# Nanobody mutations against a phage-related protein from Candidatus Collierbacteria

The target is a phage-related protein from Candidatus Collierbacteria, or possibly one domain of it.

Target sequence: MGKYKVWLYRDRNGDSPVEDVIKKLNKVQGSKVSRQILHLSEFGISIHNKSLRKLTKTSLWELRILGRDNIRLFCTETKYGICIIHVFVKKSQKTRISEILISLSRLKTIS

Starting nanobody, numbered sequentially along the chain: QVQLVESGGGLVQPGGSLRLSCAASRSISGAFAVGWYRQAPGKERESVASHYLGGLIIYADSVKGRFTISRDNAKNTVYLQMNSLKPEDTAVYYCTTKSFFSPGPSWGQGTQVTVSS

Backbone model:
Amino acid sequence: MGKYKVWLYRDRNGDSPVEDVIKKLNKVQGSKVSRQILHLSEFGISIHNKSLRKLTKTSLWELRILGRDNIRLFCTETKYGICIIHVFVKKSQKTRISEILISLSRLKTIS
Amino acid sequence: QVQLVESGGGLVQPGGSLRLSCAASRSISGAFAVGWYRQAPGKERESVASHYLGGLIIYADSVKGRFTISRDNAKNTVYLQMNSLKPEDTAVYYCTTKSFFSPGPSWGQGTQVTVSS
Repeated sequence: MGKYKVWLYRDRNGDSPVEDVIKKLNKVQGSKVSRQILHLSEFGISIHNKSLRKLTKTSLWELRILGRDNIRLFCTETKYGICIIHVFVKKSQKTRISEILISLSRLKTIS
Repeated sequence: QVQLVESGGGLVQPGGSLRLSCAASRSISGAFAVGWYRQAPGKERESVASHYLGGLIIYADSVKGRFTISRDNAKNTVYLQMNSLKPEDTAVYYCTTKSFFSPGPSWGQGTQVTVSS
């Protein structure tokens, strides 16, 4: 049980594309993501966390799940807790840019 | 609210086995965590086993290799298989779930496990 509330993004139908991605990850990937979500629930978003980086000119934070899996997690602080807006596997820098755009679009719906 | 009902506790000799079950009143497939805690008289409640969304499983060091958490999403049931039981395992065992959208974890009423000669 963590000190910080953490929730997953839901679309207007109440479905969570973030939950869907997590469920489809293999066991190693899923465990790494789950451990990072647990860490966020215990410590929150902290500048001392070297795996976190704020995206310039946005309220988004990128969490790098290091290793060969190249998994990225985008999150933001809200008055209802930390929202996990997006989880994806980075295949290229072009892919990362498109996933940032998805996250910014989702951010507009929760503000 | 999810309601949780534990069962399968009882009296067992050291070295014996028990299987605990936890029936949930609604789907647990999307819960952030399902797990088992225990509380012995005069002690704080401690985590025994946790199963997280994404497949992470964490056991307390005192039960690793002897206890196994599992779940059957179709039956909305969480299990704890307890083997090689010791007197130190005597406690009330509680099932728990955490939802991403609930104010806190949901708890069952508990089931007594007593390991004694």

All structures here are predictions, and every binding outcome is computed from their interfaces rather than measured.

## Round 1: L53F/F101L

Two nanobody residues change together. Leu53, in CDR2, lies against the target's helical Ile22 and Lys23 and forms a backbone hydrogen bond to its Ser34. Phe101, in CDR3, rests on the target's Trp7, a strand residue.

The double mutant is predicted to bind more tightly than the starting nanobody and becomes the best design so far. Phe53 keeps the leucine's contacts and also reaches the target's Gly30, where the lack of a side chain may leave room for a ring. Leu101 trades Trp7 for the target's Arg10 and Glu19, with a backbone hydrogen bond to Arg10, while the neighbouring Phe100 also loses Trp7. Neither mutation is tested alone, so the gain belongs to the pair.

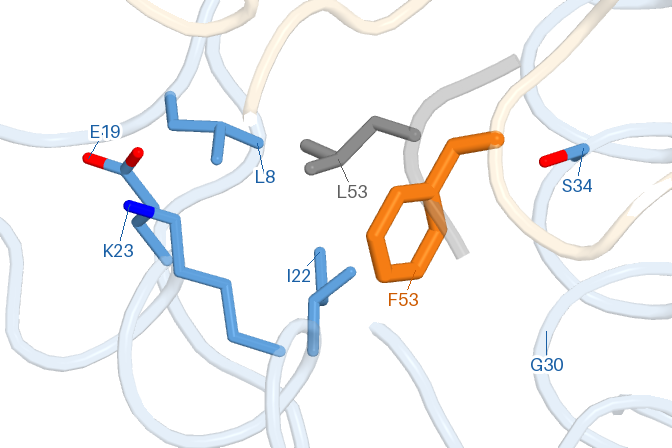
L53F near the target's Ile22, Lys23, Gly30 and Ser34, with the old side chain in gray, the new one in orange and target residues in blue. Here and below, any dashes link polar atoms that lie close in one sampled model; the text follows the consensus of the predictions, so the two can differ.

## Round 2: S102Y

Ser102, in CDR3, only grazes the target's Val6 and Trp7. With tyrosine in its place, predicted affinity falls, and the serine stays. The ring finds no lasting partner on the target, and the nanobody shifts position. The extra bulk may disturb how CDR3 lies along the strand without adding any packing.

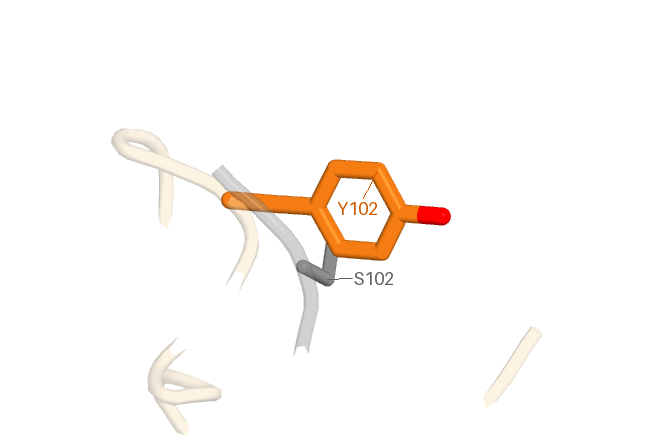
S102Y, with the old binder laid onto the new pose and no target residue near enough to be drawn.

## Round 3: L56P

Leu56, in CDR2, sits against Ser34 and Arg35 on a target helix. The proline variant is predicted to bind far more weakly and is dropped. It cannot be placed reliably on the target, so any explanation rests on chemistry alone. Proline has less reach than leucine, restricts the backbone and lacks an amide hydrogen, any of which could upset the loop's fit against the helix.

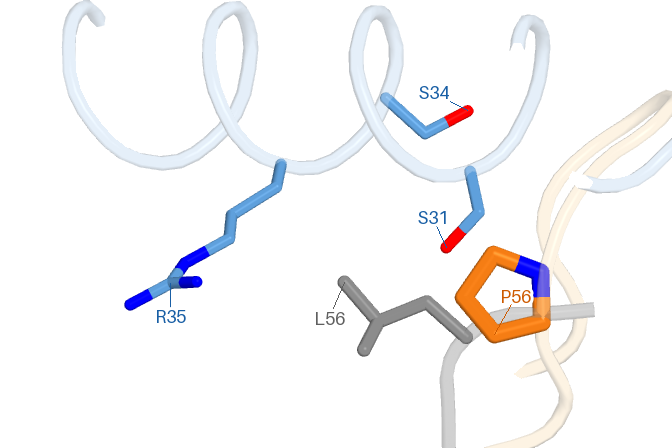
L56P beside the target's Ser31, Ser34 and Arg35.

## Round 4: Y52L

Tyr52, also in CDR2, contacts the target's helical Leu38. Replacing it with leucine makes predicted affinity much lower, and tyrosine is retained. No dependable binding arrangement emerges. Since leucine is also hydrophobic, the position seems to need something more specific, perhaps the length or flat face of the aromatic ring.

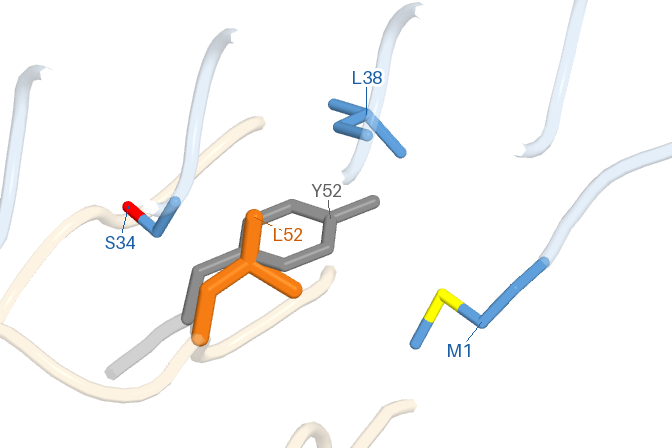
Y52L with the target's Met1, Ser34 and Leu38.

## Round 5: L56E

Glutamate replaces the nanobody's Leu56, which lies on the target's Ser34 and Arg35. This variant underperforms the best design so far by a wide margin in silico and is set aside. The complex is too uncertain to show whether a salt bridge to Arg35 could form. Leucine probably covers the nonpolar part of the arginine side chain, and a carboxylate that prefers water would do this poorly.

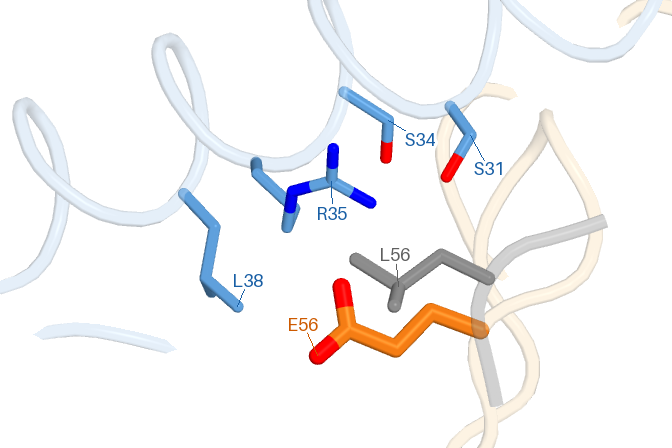
L56E among the target's Ser31, Ser34, Arg35 and Leu38.

## Round 6: F32V

Phe32, in CDR1, touches the target's Ser34 and Ile37 in the best design so far. With valine here, predicted affinity falls steeply, so the phenylalanine remains. The variant has no well-defined position on the target. A short, branched side chain may leave a gap where the ring bridged CDR1 and the helix.

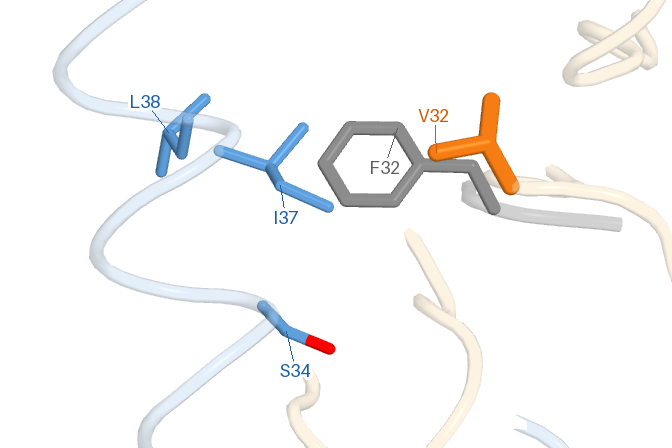
F32V near the target's Ser34, Ile37 and Leu38.

## Round 7: L56W

Tryptophan now takes the place of the nanobody's Leu56 against the target's Ser34 and Arg35. The design is predicted to bind much more weakly and is discarded, with no trustworthy complex to inspect. The indole may be too bulky for the space. Taken with proline and glutamate, this suggests that the site suits a medium-sized, flexible, nonpolar residue.

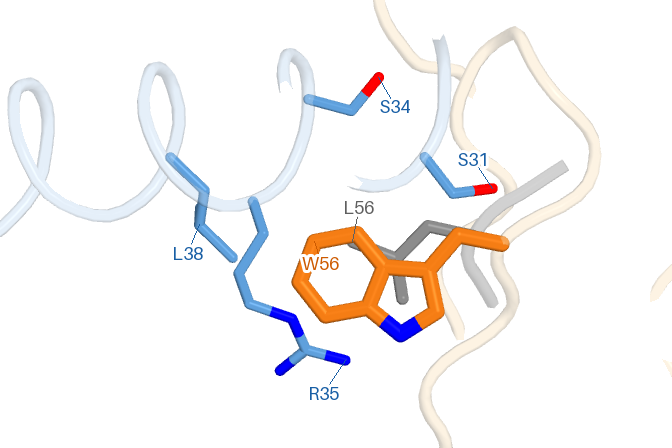
L56W next to the target's Ser31, Ser34, Arg35 and Leu38.

## Round 8: F53S

The nanobody's Phe53 covers the target's Ile22, Lys23 and Gly30, and its backbone bonds to Ser34. Predicted affinity is far lower with serine, and the mutation is not kept. The modelling leaves the variant's placement unresolved. Serine could in principle preserve the backbone bond, so the likelier cause is the loss of nonpolar surface, which both leucine and phenylalanine supply.

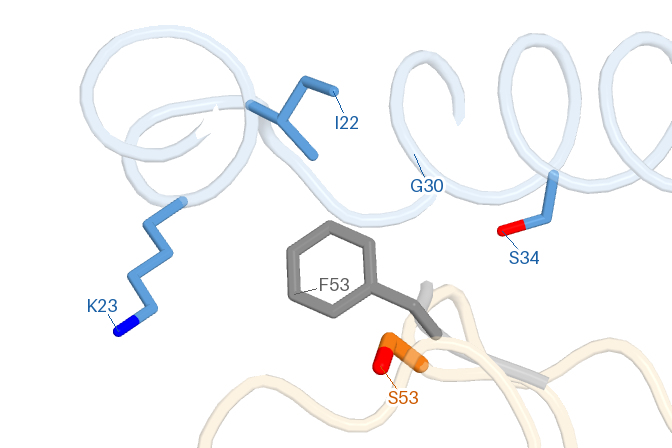
F53S, with the variant laid onto the earlier design's pose, near the target's Ile22, Lys23, Gly30 and Ser34.

## Round 9: F53R

Arginine replaces the same Phe53, on the target patch formed by Ile22, Lys23 and Gly30. The variant heavily underperforms in silico, leaving phenylalanine in place. Again there is no reliable arrangement of the two chains. Arginine has ample length, but it would bring a positive charge next to Ile22 and the like-charged Lys23, so size alone appears insufficient.

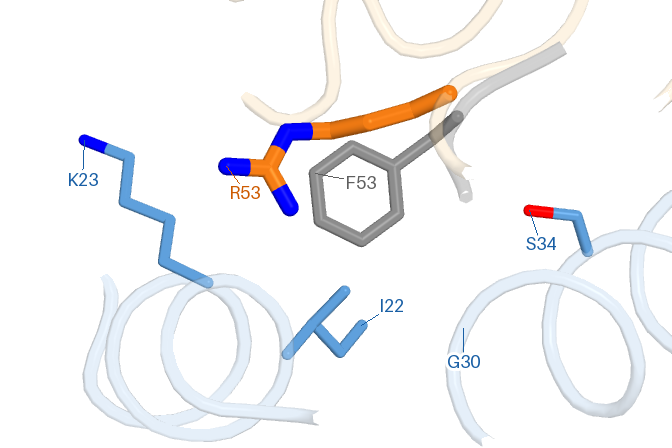
F53R with the target's Ile22, Lys23, Gly30 and Ser34.

## Round 10: Y52K

Lysine is substituted for the nanobody's Tyr52, the partner of the target's Leu38. Predicted affinity falls sharply, and the tyrosine stays. The prediction settles on no convincing complex. Charge beside a leucine may be costly, but the simpler inference, which also covers Y52L, is that the aromatic ring matters.

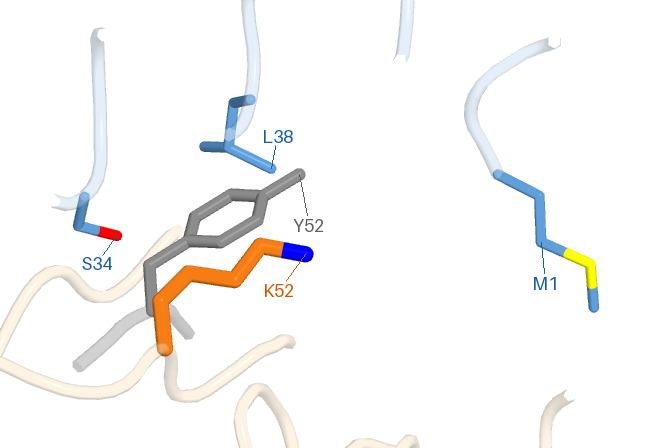
Y52K near the target's Met1, Ser34 and Leu38.

## Round 11: L101Y

Leu101 of CDR3 lies against the target's Arg10 and Glu19, with a backbone hydrogen bond to Arg10. When it becomes tyrosine, predicted affinity rises, and this variant is the new best design so far.

Tyr101 spans the target's Trp7, Leu8 and Arg10 and hydrogen-bonds to the backbone of Leu8. Elsewhere, the nanobody's Phe32 gains the target's Ser41, and Phe53 gains Leu8 and Glu19. Tyrosine probably suits the site because it pairs a ring for packing with a hydroxyl able to meet exposed strand backbone. The original phenylalanine offered only the ring.

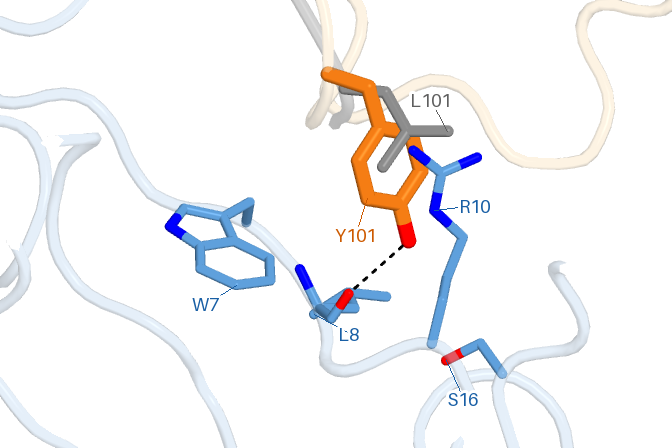
L101Y, with the old binder laid onto the new pose, beside the target's Trp7, Leu8, Arg10 and Ser16.

## Round 12: F100W

Phe100, in CDR3, now rests on the target's Trp7 and Leu8. The tryptophan variant is predicted to bind far more weakly and is not carried forward.

Trp100 keeps Leu8 but leaves Trp7, reaching instead to the target's Ile22 and Ile37. The nanobody's Tyr37 gains a hydrogen bond to the backbone of the target's Met1, and Phe53 picks up Val33 and Ser34. However, Phe53 loses Leu8 and Glu19, and Phe32 loses Ser41. The larger ring seems to find new partners at the expense of its neighbours' fit.

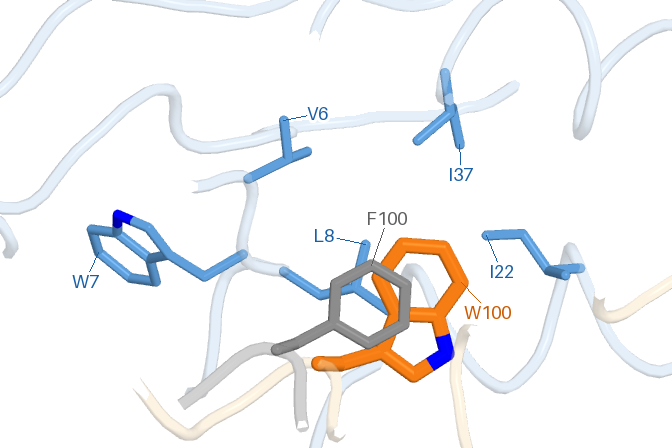
F100W among the target's Val6, Trp7, Leu8, Ile22 and Ile37.

## Round 13: Y101W

Tryptophan replaces the nanobody's Tyr101, which touches the target's Trp7, Leu8 and Arg10 and bonds to the Leu8 backbone. Predicted affinity is much lower, so tyrosine is kept. Trp101 contacts only Trp7, the hydrogen bond disappears, and Phe32 comes away from the target's Ser41. Aromatic character is apparently not enough, as the indole reproduces neither tyrosine's shape nor the position of its hydroxyl.

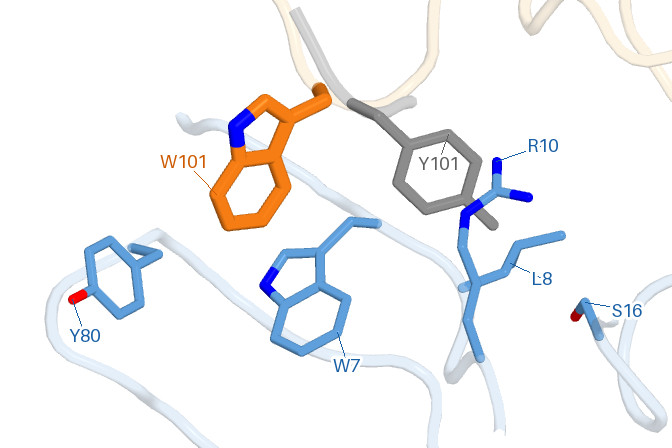
Y101W with the target's Trp7, Leu8, Arg10, Ser16 and Tyr80.

## Round 14: Y52L

Leucine is tried again at position 52, this time in the nanobody carrying Tyr101, where Tyr52 still meets the target's Leu38. The variant greatly underperforms in silico and is dropped. As before, its location on the target is uncertain. The improvement in CDR3 does not seem to relieve the need for this ring in CDR2.

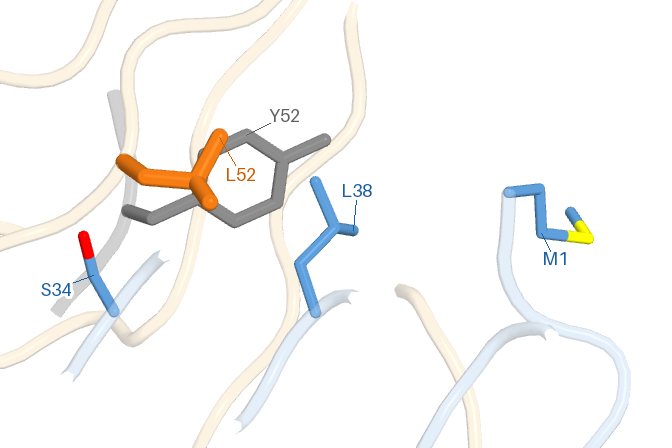
Y52L in the Tyr101 background, near the target's Met1, Ser34 and Leu38.

## Round 15: G30S

The nanobody's own Gly30, in CDR1, makes only glancing contact with the target's Glu19. With serine here, the design outperforms its parent in silico and becomes the best design so far.

Ser30 hydrogen-bonds to the target's Glu19 and Lys23, which lie about one helical turn apart. The nanobody's Gly55 also gains a backbone hydrogen bond to Ser34. A hydroxyl can both donate and accept hydrogen bonds, which plausibly lets one small side chain serve an acidic and a basic partner.

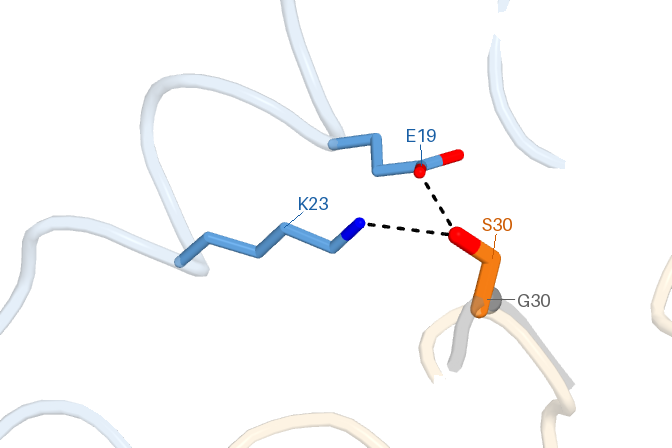
G30S beside the target's Glu19 and Lys23.

## Round 16: F100W

In the design carrying Ser30, tryptophan again replaces Phe100, which lies on the target's Trp7 and Leu8 and now forms a backbone hydrogen bond to Lys5. Predicted affinity falls a long way, and phenylalanine remains.

Trp100 touches the target's Val6, Trp7, Leu8 and Ile37, but the bond to Lys5 is gone. Tyr101 loses Trp7 and its bond to the Leu8 backbone, and Gly55 loses its bond to Ser34. Although the details differ from round 12, both results suggest that extra bulk here displaces useful contacts around it.

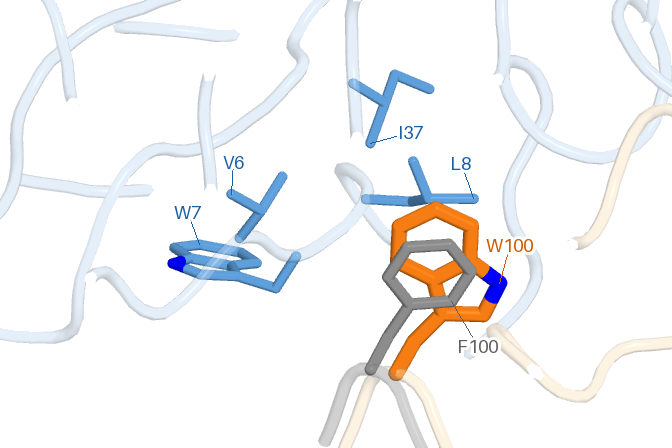
F100W in the Ser30 background, with the target's Val6, Trp7, Leu8 and Ile37.

## Round 17: K98E

Lys98, in CDR3, leans on the target's Met1. The glutamate variant is predicted to bind more tightly and takes over as the best design so far.

Glu98 keeps the packing and adds a hydrogen bond to the Met1 backbone. The nanobody's Ser99 gains a backbone bond to the target's Lys5, and Leu56 gains one to Ser34 as Gly55 loses its own. Phe32 gives up Ser41. A carboxylate can accept a bond from backbone nitrogen, which lysine cannot, and it may better suit the positively charged start of the target chain. That advantage could depend on the chain really beginning at Met1.

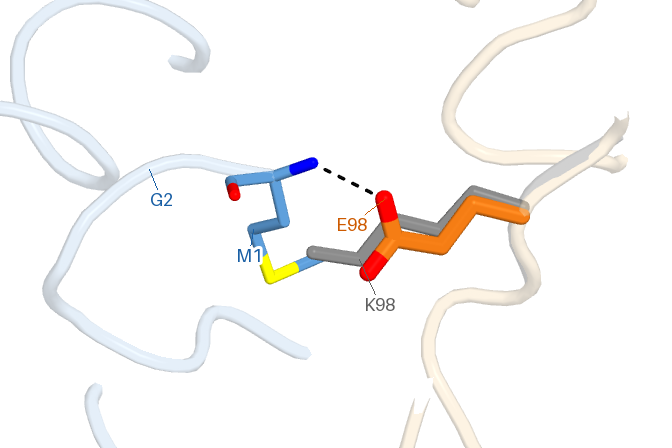
K98E near the target's Met1 and Gly2.

## Round 18: F32D

Aspartate replaces Phe32 of CDR1, which by now rests on the target's Met1. Predicted affinity is far lower, and the mutation is rejected.

Asp32 holds no consistent contact with the target. The nanobody's Ser29 and Ala31 engage the target's Glu19, but Ser30 loses its bonds to Glu19 and Lys23, and Phe53 loses Leu8 while gaining Val33. Together with F32V, this suggests that a large nonpolar ring both fills space and helps position CDR1.

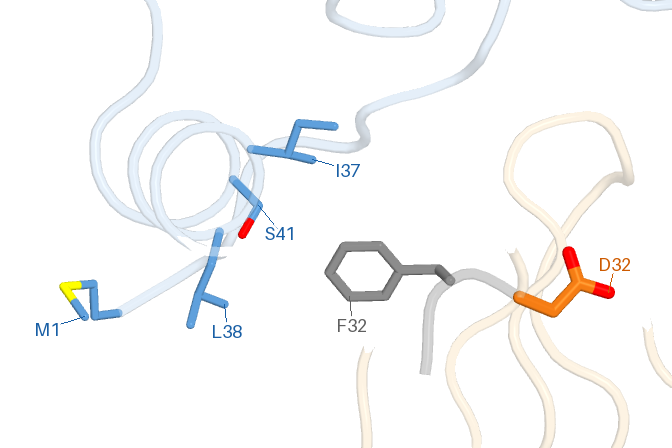
F32D with the target's Met1, Ile37, Leu38 and Ser41.

## The resulting design

The best design overall comes from round 17 and carries G30S/L53F/K98E/F101Y relative to the start. It is predicted to bind far more tightly than the starting nanobody, and its interface is modelled with confidence.

Final sequence: QVQLVESGGGLVQPGGSLRLSCAASRSISSAFAVGWYRQAPGKERESVASHYFGGLIIYADSVKGRFTISRDNAKNTVYLQMNSLKPEDTAVYYCTTESFYSPGPSWGQGTQVTVSS

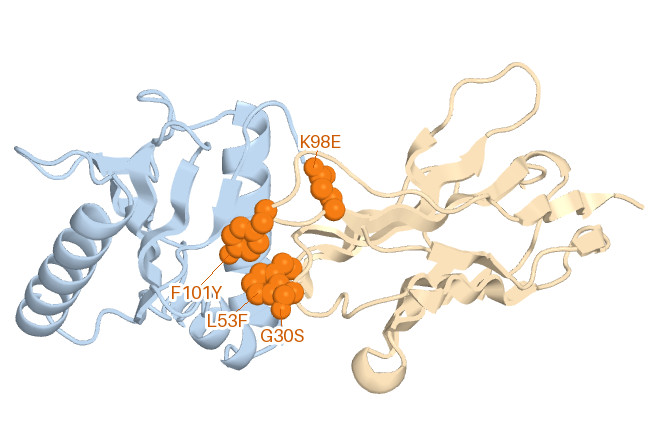
The whole final complex, with the target in pale blue, the nanobody in pale orange and the side chains that differ from the start as orange spheres.

## What the predictions favor against this target

On the target's helices, the predictions favor close nonpolar packing from CDR2. That means tyrosine at nanobody position 52 against Leu38, phenylalanine at 53 across Glu19, Ile22, Lys23 and the strand's Leu8, and leucine at 56 against Ser34 and Arg35. Backbone bonds from the nanobody's Phe53, Gly54 and Leu56 to the target's Ser31 and Ser34 accompany this packing. In CDR1, a small hydroxyl at 30 suits the target's Glu19 and Lys23, and phenylalanine is preferred at 32, although its partners vary between models.

Along the target's N-terminal stretch, the predictions favor glutamate at nanobody position 98 for Met1, phenylalanine at 100 for Trp7 and Leu8, and tyrosine at 101 to cover Trp7, Leu8 and Arg10 while bonding to the strand backbone. The backbones of the nanobody's Ser99, Phe100 and Ser102 bond to the target's Lys5.

The predictions argue against removing the rings at 32 and 52, placing small polar or charged residues at 53, and putting proline or glutamate at 56. They also disfavor extra bulk, whether tryptophan at 56, 100 or 101 or tyrosine at 102. The single mutations that raise predicted affinity each form a well-placed hydrogen bond while keeping the surrounding packing largely intact.